The binder covers a mostly helical surface of L-2-amino-thiazoline-4-carboxylic acid hydrolase from Spirochaetota, where methionines and isoleucines lie among charged, largely acidic residues. It is a 94-residue minibinder that faces this target with four strands and their loops. All structures and binding outcomes here are computed predictions, not measurements.

Target sequence: MLSEADKRTIVQKLELIDYLYQRHGQAILDDVGRLESGRMHAIWVDIKSGANGPEDLLNVLWRDMGGEMGMAWTERRDEAGWLRLRCTSCPFADLARAHGYAAAGYALFCAGDHGIVSGFNPELEFSRSTTLMAGDDCCDHAYRLRGG

Starting binder: MKVDYNFYLHGAFNFIKFSFDYGGKEYRVVIVYRDDEDLSGLLVHVSAPGIEVNEKQQKELKKRIRKLLKESRGSDDDDLLVQKAAEIIISVLN

The predicted pose of the binder on its target:
Amino acid sequence: MLSEADKRTIVQKLELIDYLYQRHGQAILDDVGRLESGRMHAIWVDIKSGANGPEDLLNVLWRDMGGEMGMAWTERRDEAGWLRLRCTSCPFADLARAHGYAAAGYALFCAGDHGIVSGFNPELEFSRSTTLMAGDDCCDHAYRLRGG
Amino acid sequence: MKVDYNFYLHGAFNFIKFSFDYGGKEYRVVIVYRDDEDLSGLLVHVSAPGIEVNEKQQKELKKRIRKLLKESRGSDDDDLLVQKAAEIIISVLN
Repeated sequence: MLSEADKRTIVQKLELIDYLYQRHGQAILDDVGRLESGRMHAIWVDIKSGANGPEDLLNVLWRDMGGEMGMAWTERRDEAGWLRLRCTSCPFADLARAHGYAAAGYALFCAGDHGIVSGFNPELEFSRSTTLMAGDDCCDHAYRLRGG
Repeated sequence: MKVDYNFYLHGAFNFIKFSFDYGGKEYRVVIVYRDDEDLSGLLVHVSAPGIEVNEKQQKELKKRIRKLLKESRGSDDDDLLVQKAAEIIISVLN
């Protein structure tokens, strides 16, 4: 769960990003997302767990890290090899949306997921079409080894 | 010891990424933690040629790195923090 100190830091960042976004438009959010995705890529190239497959990413990103944040999700695995999540609780989305900063929140937090996956294993496919941050019912993250 | 390092904050997680050379090998390290009282979610990822970190070593790394991070609270001497972290990794893995 987010501490009060975490919340203050996050809201300050979101407020700045939102201010610039309102003045300069979508290009600000694109730049923030690109920056955060690049940072996550640079970190996650050095994170190793097992074969760095979909199940290993589930363990490190979701069970170890998402679990510490109080995220709630379900998992299923389909015949095409996809590990599919349905995440229905995200404290970052709750916080950003409560302050009216959903667009900034997506750029700051959700765009980075692409960098996490590409850094962790360039052979992973990543699919996501809905997010709690955008007001959808869930985040539908899905992972699969290419050619798999 | 010469250590290149970066600190990142993403979400509520702190990341310390660094590398160092020891015994002719490059060690690459990522430490992940929450800056709460217990350093919740602490992960210590170490990669080096020919090195596999077993379960006992992983447990010892986490124990000693947690102690180091707690002892370093309030300090702005990042060079010293990373140097001590590298020394712990060398000690546990060699």

Each round alters the running best, initially the starting binder. Changes are always to binder residues, and the partners they touch belong to the target.

## Round 1

Binder Phe13 lies against Met65, Glu68 and Met69, Val32 against Met65 and Leu43 against Asp64, while Ser40 grazes Glu68. What follows from Phe13Gln, Val32Ala, Ser40Glu and Leu43Val?

Computed binding goes down sharply. Gln13 keeps only Met65, Ala32 hardly reaches it, and Glu40 sits beside Glu68. Although Val43 adds Val60 and Met65, thinner methionine coverage and charge repulsion may outweigh that.

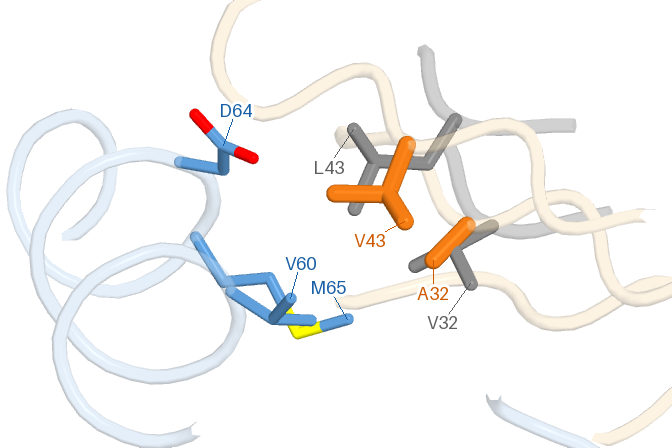
Leu43Val and Val32Ala near Val60, Asp64 and Met65, with old side chains gray, new ones orange and target residues blue. These views use one predicted model apiece and draw its polar contacts as dashes; only those that persist from model to model count as bonds in the text.

## Round 2

Ser91, in the binder's second helix, has no lasting target contact. Does Ser91Asp matter?

Computed binding holds about level. Asp91 also finds no partner, probably explaining the indifference, and the change is not kept.

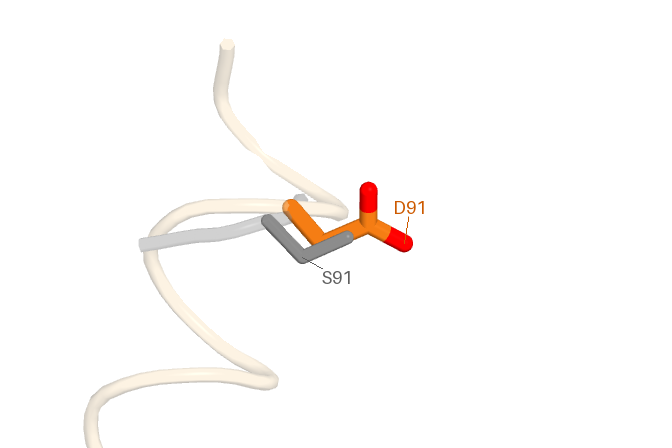
Ser91Asp, with no target residue close enough to draw.

## Round 3

Ala12, in a binder loop, rests on Met69. How does Ala12Ile fare?

Computed binding goes down. Ile12 reaches Leu2, Asp6 and Phe92 as well as Met69, but binder Arg34 loses Met69. The branched side chain may crowd this corner despite touching more of it.

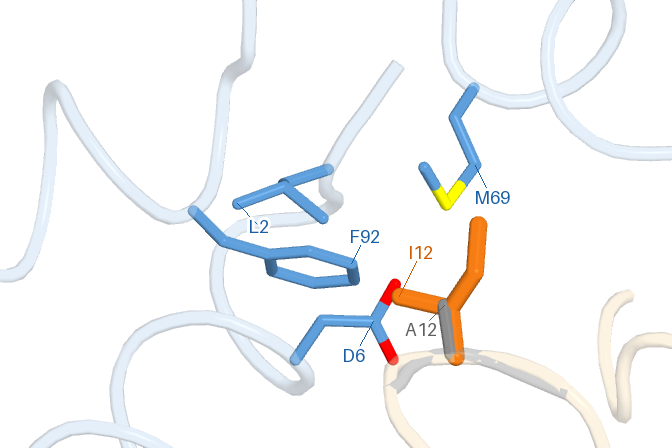
Ala12Ile among target Leu2, Asp6, Met69 and Phe92.

## Round 4

What does Phe13His do to a binder whose phenyl ring covers Met65, Glu68 and Met69?

It leaves computed binding about the same. His13 retains both methionines without Glu68, suggesting that a flat ring over their flexible, nonpolar side chains suffices. Phe13 stays.

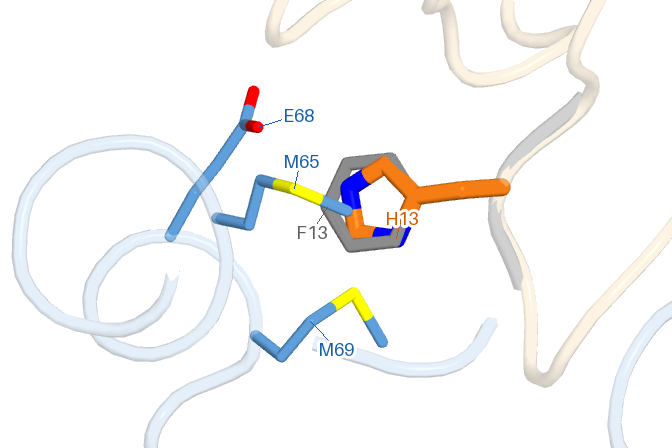
Phe13His beside target Met65, Glu68 and Met69.

## Round 5

Binder Tyr8 touches Arg39 and Ile43, Gly11 skims Phe92 and Phe109, Phe13 covers Met65, Glu68 and Met69, and Val30 meets Asp46 and Ile47. What comes of Tyr8Phe, Gly11Pro, Phe13Ile and Val30Leu?

Computed binding goes far down, and no reliable bound arrangement emerges. Proline may distort the loop and isoleucine may poorly replace a ring, but neither effect is isolated.

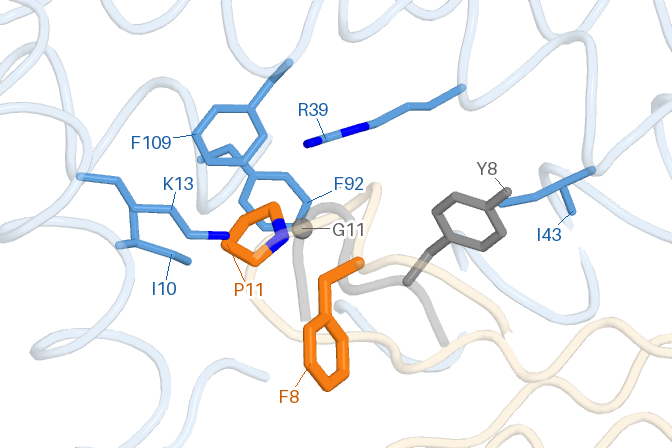
Gly11Pro and Tyr8Phe, overlaid on the earlier design's pose, near target Arg39, Ile43, Phe92 and Phe109.

## Round 6

Binder Arg28 forms a salt bridge with Asp46, while Tyr8, Phe13 and Val30 sit as just described. How about Tyr8Trp, Phe13Ser, Arg28Asn and Val30Gly?

Down goes computed binding, steeply, leaving the binder's placement uncertain. Removing nonpolar surface and a positive charge together plausibly costs too much.

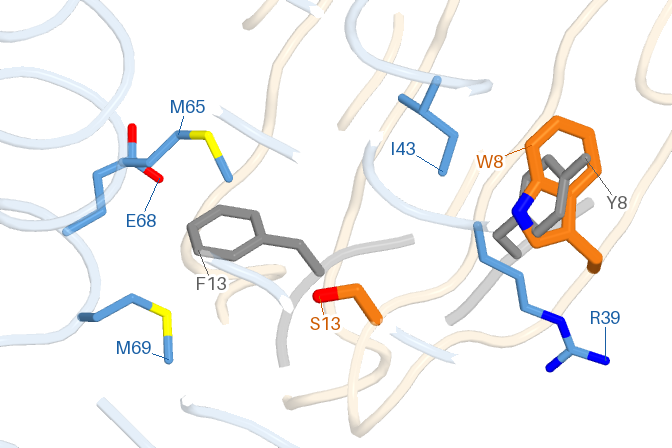
Phe13Ser and Tyr8Trp with target Arg39, Ile43, Met65, Glu68 and Met69.

## Round 7

Binder Val30 meets Asp46 and Ile47, Gly41 brushes Glu68, Leu43 touches Asp64, and Ile89 has no steady partner. Where do Val30Leu, Gly41Glu, Leu43Asp and Ile89Leu lead?

Computed binding is essentially unchanged. Leu30 adds Ile43, but Glu41 approaches the like-charged Glu68 and Asp43 loses contact. Gains and losses may cancel, and the starting binder remains the running best.

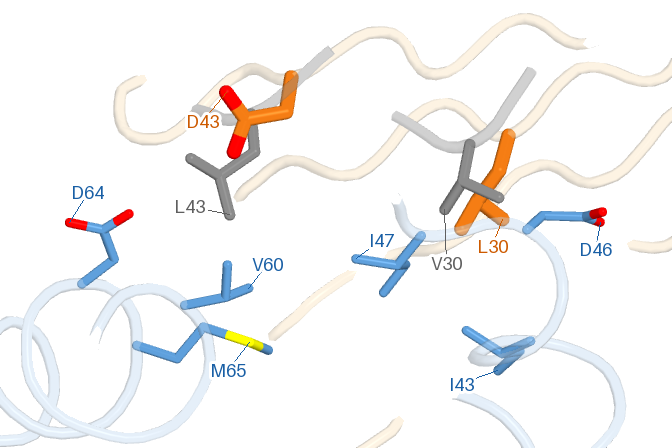
Val30Leu and Leu43Asp near target Ile43, Asp46, Ile47 and Asp64.

## Round 8

His45, on the binder's fourth strand, touches Ile47 and hydrogen-bonds to the Lys48 backbone. What is the effect of His45Phe?

Computed binding goes up, making this the running best. Phe45 gives up the hydrogen bond but spans Ile47 and Val60. These aliphatic side chains probably suit a nonpolar ring better than a polar one.

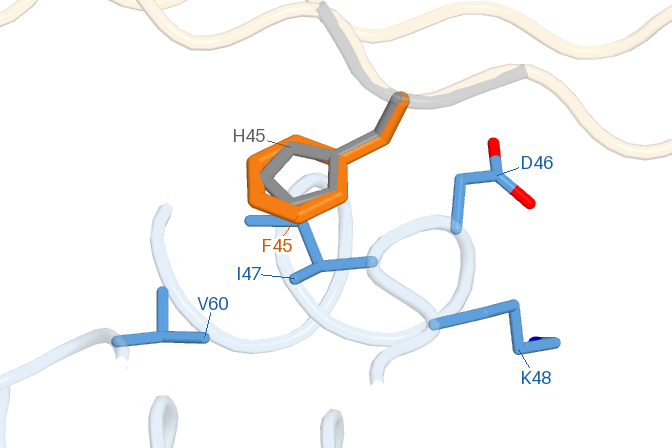
His45Phe beside target Asp46, Ile47, Lys48 and Val60.

## Round 9

Binder Phe13 covers Met65, Glu68 and Met69, Phe15 covers Ile43 and Met65, Leu43 meets Asp64, and Phe45 spans Ile47 and Val60. What happens with Phe13Glu, Phe15Trp, Leu43Ile and Phe45Glu?

Computed binding goes down heavily, with no dependable complex to inspect. A likely cause is putting carboxylates where rings covered nonpolar patches, on an already acidic surface.

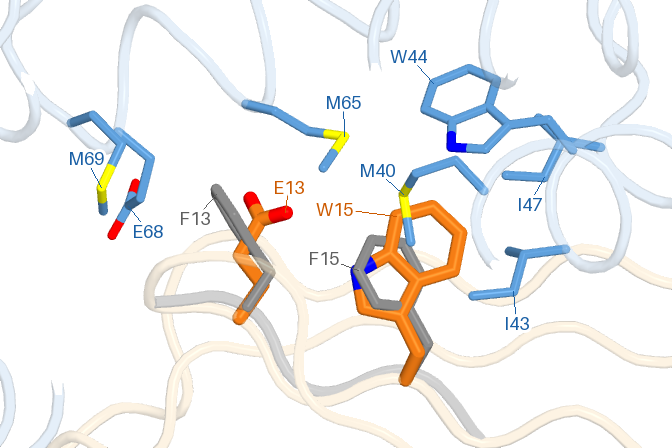
Phe15Trp and Phe13Glu, overlaid on the earlier design's pose, near target Ile43, Met65, Glu68 and Met69.

## Round 10

Binder Asn6 and Gln58 lack steady partners, Val32 now only grazes Met65, and Asp36 lies near Glu68. What do Asn6Asp, Val32Ile, Asp36Gln and Gln58Met bring?

Computed binding goes up, and all four join Phe45 in the running best. Binder Asp6 forms a salt bridge with Arg39, Ile32 settles against Met65, and Gln36 trades repulsion for a hydrogen bond to Glu68. Binder Tyr8 also gains Glu36 and Met40, while Met58 stays out of contact. Better charge matching and filling may both contribute.

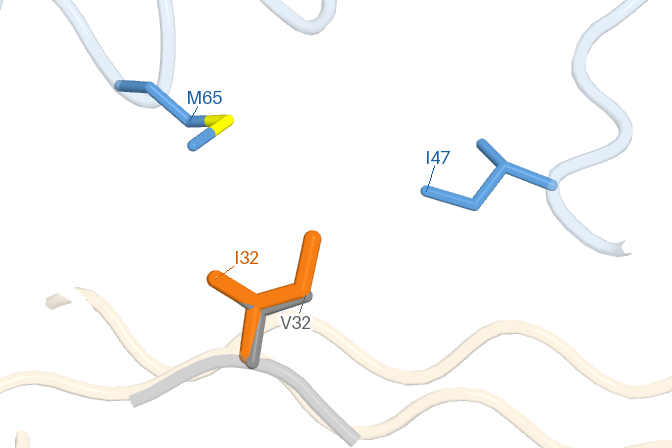
Val32Ile near target Ile47 and Met65.

## Round 11

Binder His10 hydrogen-bonds to Glu36 and touches Met40. Around it, Leu9 brushes Lys13, Gly11 skims Phe92 and Phe109, and Ala12 rests on Met69. How do Leu9Ile, His10Leu, Gly11Ser and Ala12Thr perform?

They send computed binding down. Leu10 touches Arg39, Met40 and Ile43, Ser11 meets both phenylalanines, and Thr12 shifts to target Asp6 and Ile10. The hydrogen bonds to Glu36 and the Arg39 salt bridge vanish, and the added packing apparently cannot compensate.

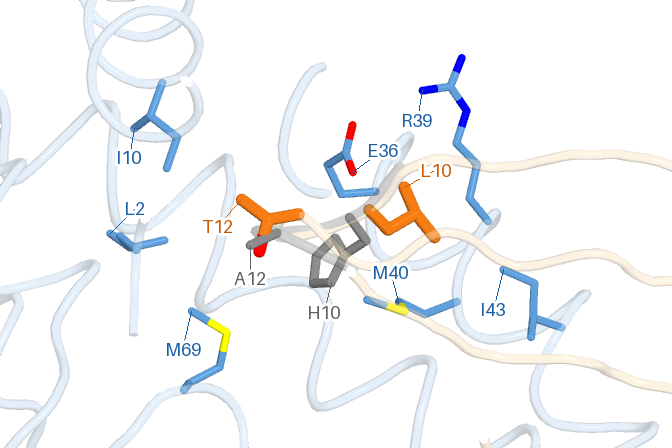
His10Leu and Ala12Thr near target Ile10, Glu36, Arg39, Met40 and Met69.

## Round 12

Binder Lys17 pairs with Asp46, and Arg34 pairs with target Asp6 while bonding to the Met1 and Glu68 backbones. Binder Phe7 grazes Arg39 and Leu43 touches Asp64. What results from Phe7Val, Lys17Glu, Arg34Leu and Leu43Val?

Computed binding goes down a long way, and the binder cannot be placed reliably. Reversing one positive charge and deleting another probably undermines its pairing with the target's aspartates.

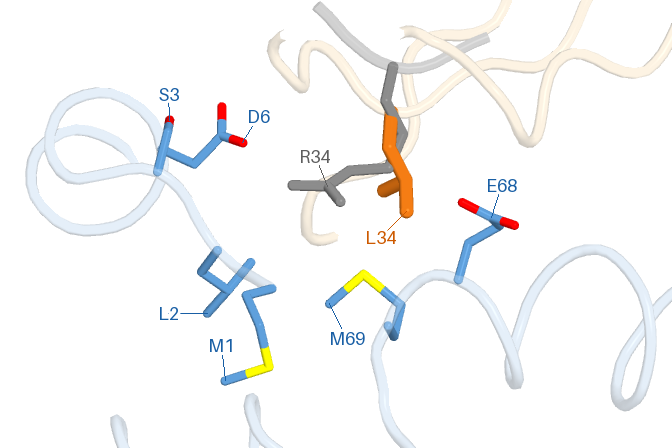
Arg34Leu with target Met1, Asp6, Glu68 and Met69.

## Round 13

Binder His10 engages Glu36 and Met40, Val30 lies on Ile43, Asp46 and Ile47, Phe45 spans Ile47 and Val60, and Ile16 has no regular partner. What about His10Phe, Ile16Leu, Val30Phe and Phe45Leu?

Computed binding goes sharply down. Phe10 touches Met40 and Phe109 but cannot hydrogen-bond to Glu36, Phe30 loses Asp46, and Leu45 keeps only Val60. With the Arg39 salt bridge also gone, the cost is probably shared.

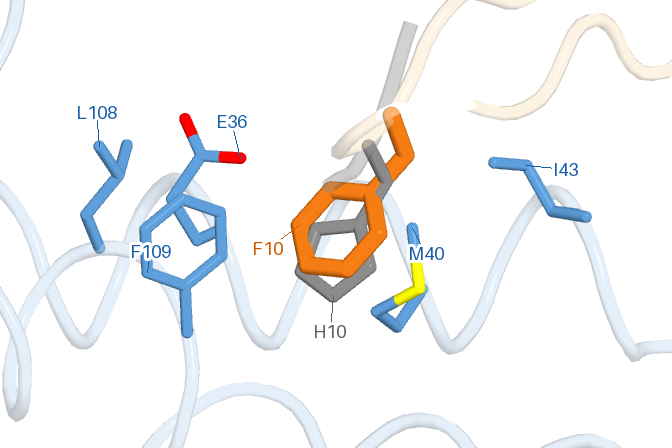
His10Phe among target Glu36, Met40, Ile43, Leu108 and Phe109.

## Round 14

Binder Asp6 pairs with Arg39, Leu9 brushes Lys13, Val30 lies on Ile43, Asp46 and Ile47, and Ile32 meets Met65. Where do Asp6Trp, Leu9Tyr, Val30Trp and Ile32Val take computed binding?

It goes far down. Trp6 swaps the salt bridge for contact with Ile43, Trp30 loses Ile47, Val32 scarcely reaches Met65, and binder His10 loses its Glu36 bond. New hydrogen bonds, from Tyr9 to target Asp6 and Trp30 to the Ile43 backbone, seem insufficient repayment.

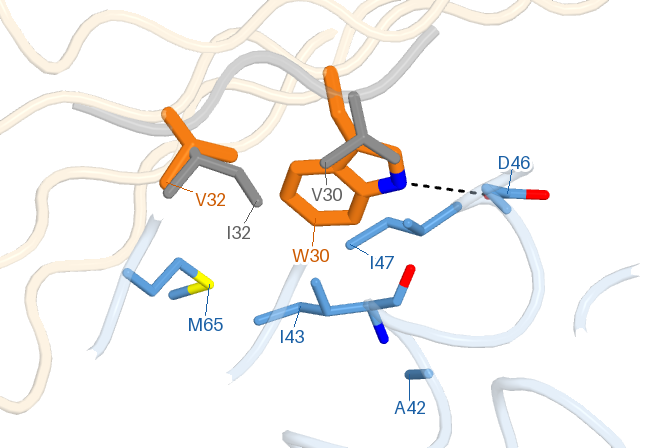
Val30Trp and Ile32Val near target Ile43, Asp46, Ile47 and Met65.

## Round 15

Binder Phe7 grazes Arg39, Arg28 pairs with Asp46, Gln36 bonds to Glu68, and Phe45 spans Ile47 and Val60. How do Phe7Leu, Arg28Gln, Gln36His and Phe45Met turn out?

By a wide margin, computed binding goes down. Met45 keeps both partners, but Gln28 hardly reaches Asp46, and Leu7 and His36 lack stable contacts. The missing salt bridge and hydrogen bond are plausible causes.

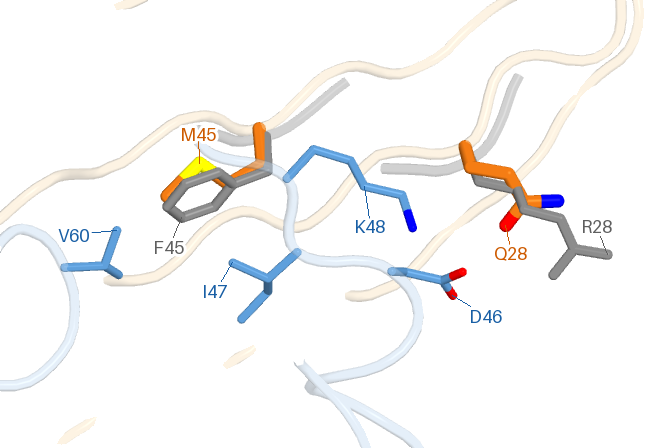
Phe45Met and Arg28Gln beside target Asp46, Ile47, Lys48 and Val60.

## Round 16

Binder His10 bonds to Glu36, Arg34 pairs with target Asp6, Ser40 skims Glu68, and Phe45 covers Ile47 and Val60. What follows His10Tyr, Arg34Tyr, Ser40Asn and Phe45Leu?

Computed binding goes down steeply. Tyr10 hydrogen-bonds to the Phe109 backbone instead of Glu36, Tyr34 keeps the Met1 bond without the salt bridge, Asn40 still skims Glu68, and Leu45 holds only Ile47. Binder Asp6 also loses Arg39, so weaker charge pairing and reduced coverage may combine.

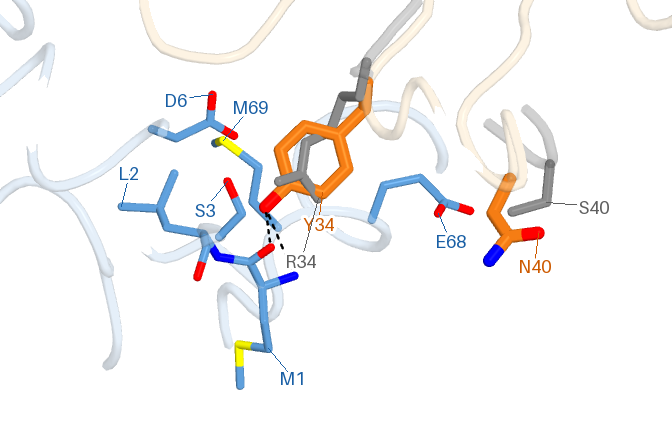
Arg34Tyr and Ser40Asn near target Met1, Asp6, Glu68 and Met69.

## What the predictions favor

The best design overall comes from round 10 and carries His45Phe, Asn6Asp, Val32Ile, Asp36Gln and Gln58Met. Its computed binding is far above the starting binder's, and its interface is confidently predicted.

Final binder: MKVDYDFYLHGAFNFIKFSFDYGGKEYRVVIIYRDQEDLSGLLVFVSAPGIEVNEKQMKELKKRIRKLLKESRGSDDDDLLVQKAAEIIISVLN

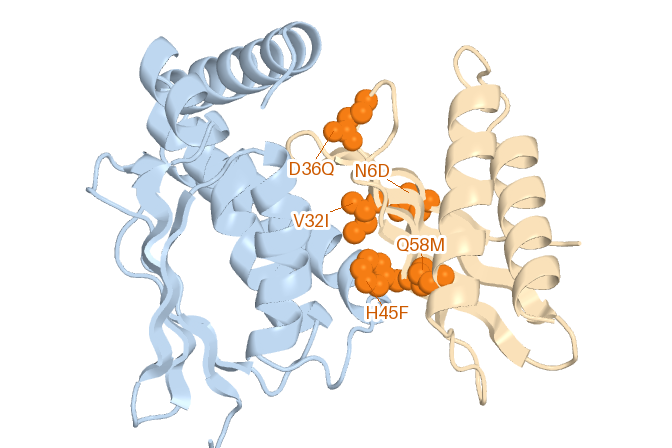
The final complex, with the target pale blue, the binder pale orange and side chains differing from the start as orange spheres.

The predictions favor a nonpolar sheet face over target Met40, Ile43, Ile47, Val60, Met65 and Met69. The binder supplies rings at Tyr8, Phe13, Phe15 and Phe45, and aliphatic side chains at Val30 and Ile32. Single changes support phenylalanine over histidine at position 45, either ring at 13, and alanine over isoleucine at 12.

Around this core, they favor matched polar partners, though that evidence comes from grouped changes. Binder Lys17 and Arg28 pair with target Asp46, binder Arg34 with target Asp6, and binder Asp6 with target Arg39. Binder Tyr8 and His10 hydrogen-bond to target Glu36, and binder Gln36 to target Glu68.

The predictions argue against removing these pairings, putting carboxylates on the nonpolar patches, or adding bulk at the expense of existing polar contacts.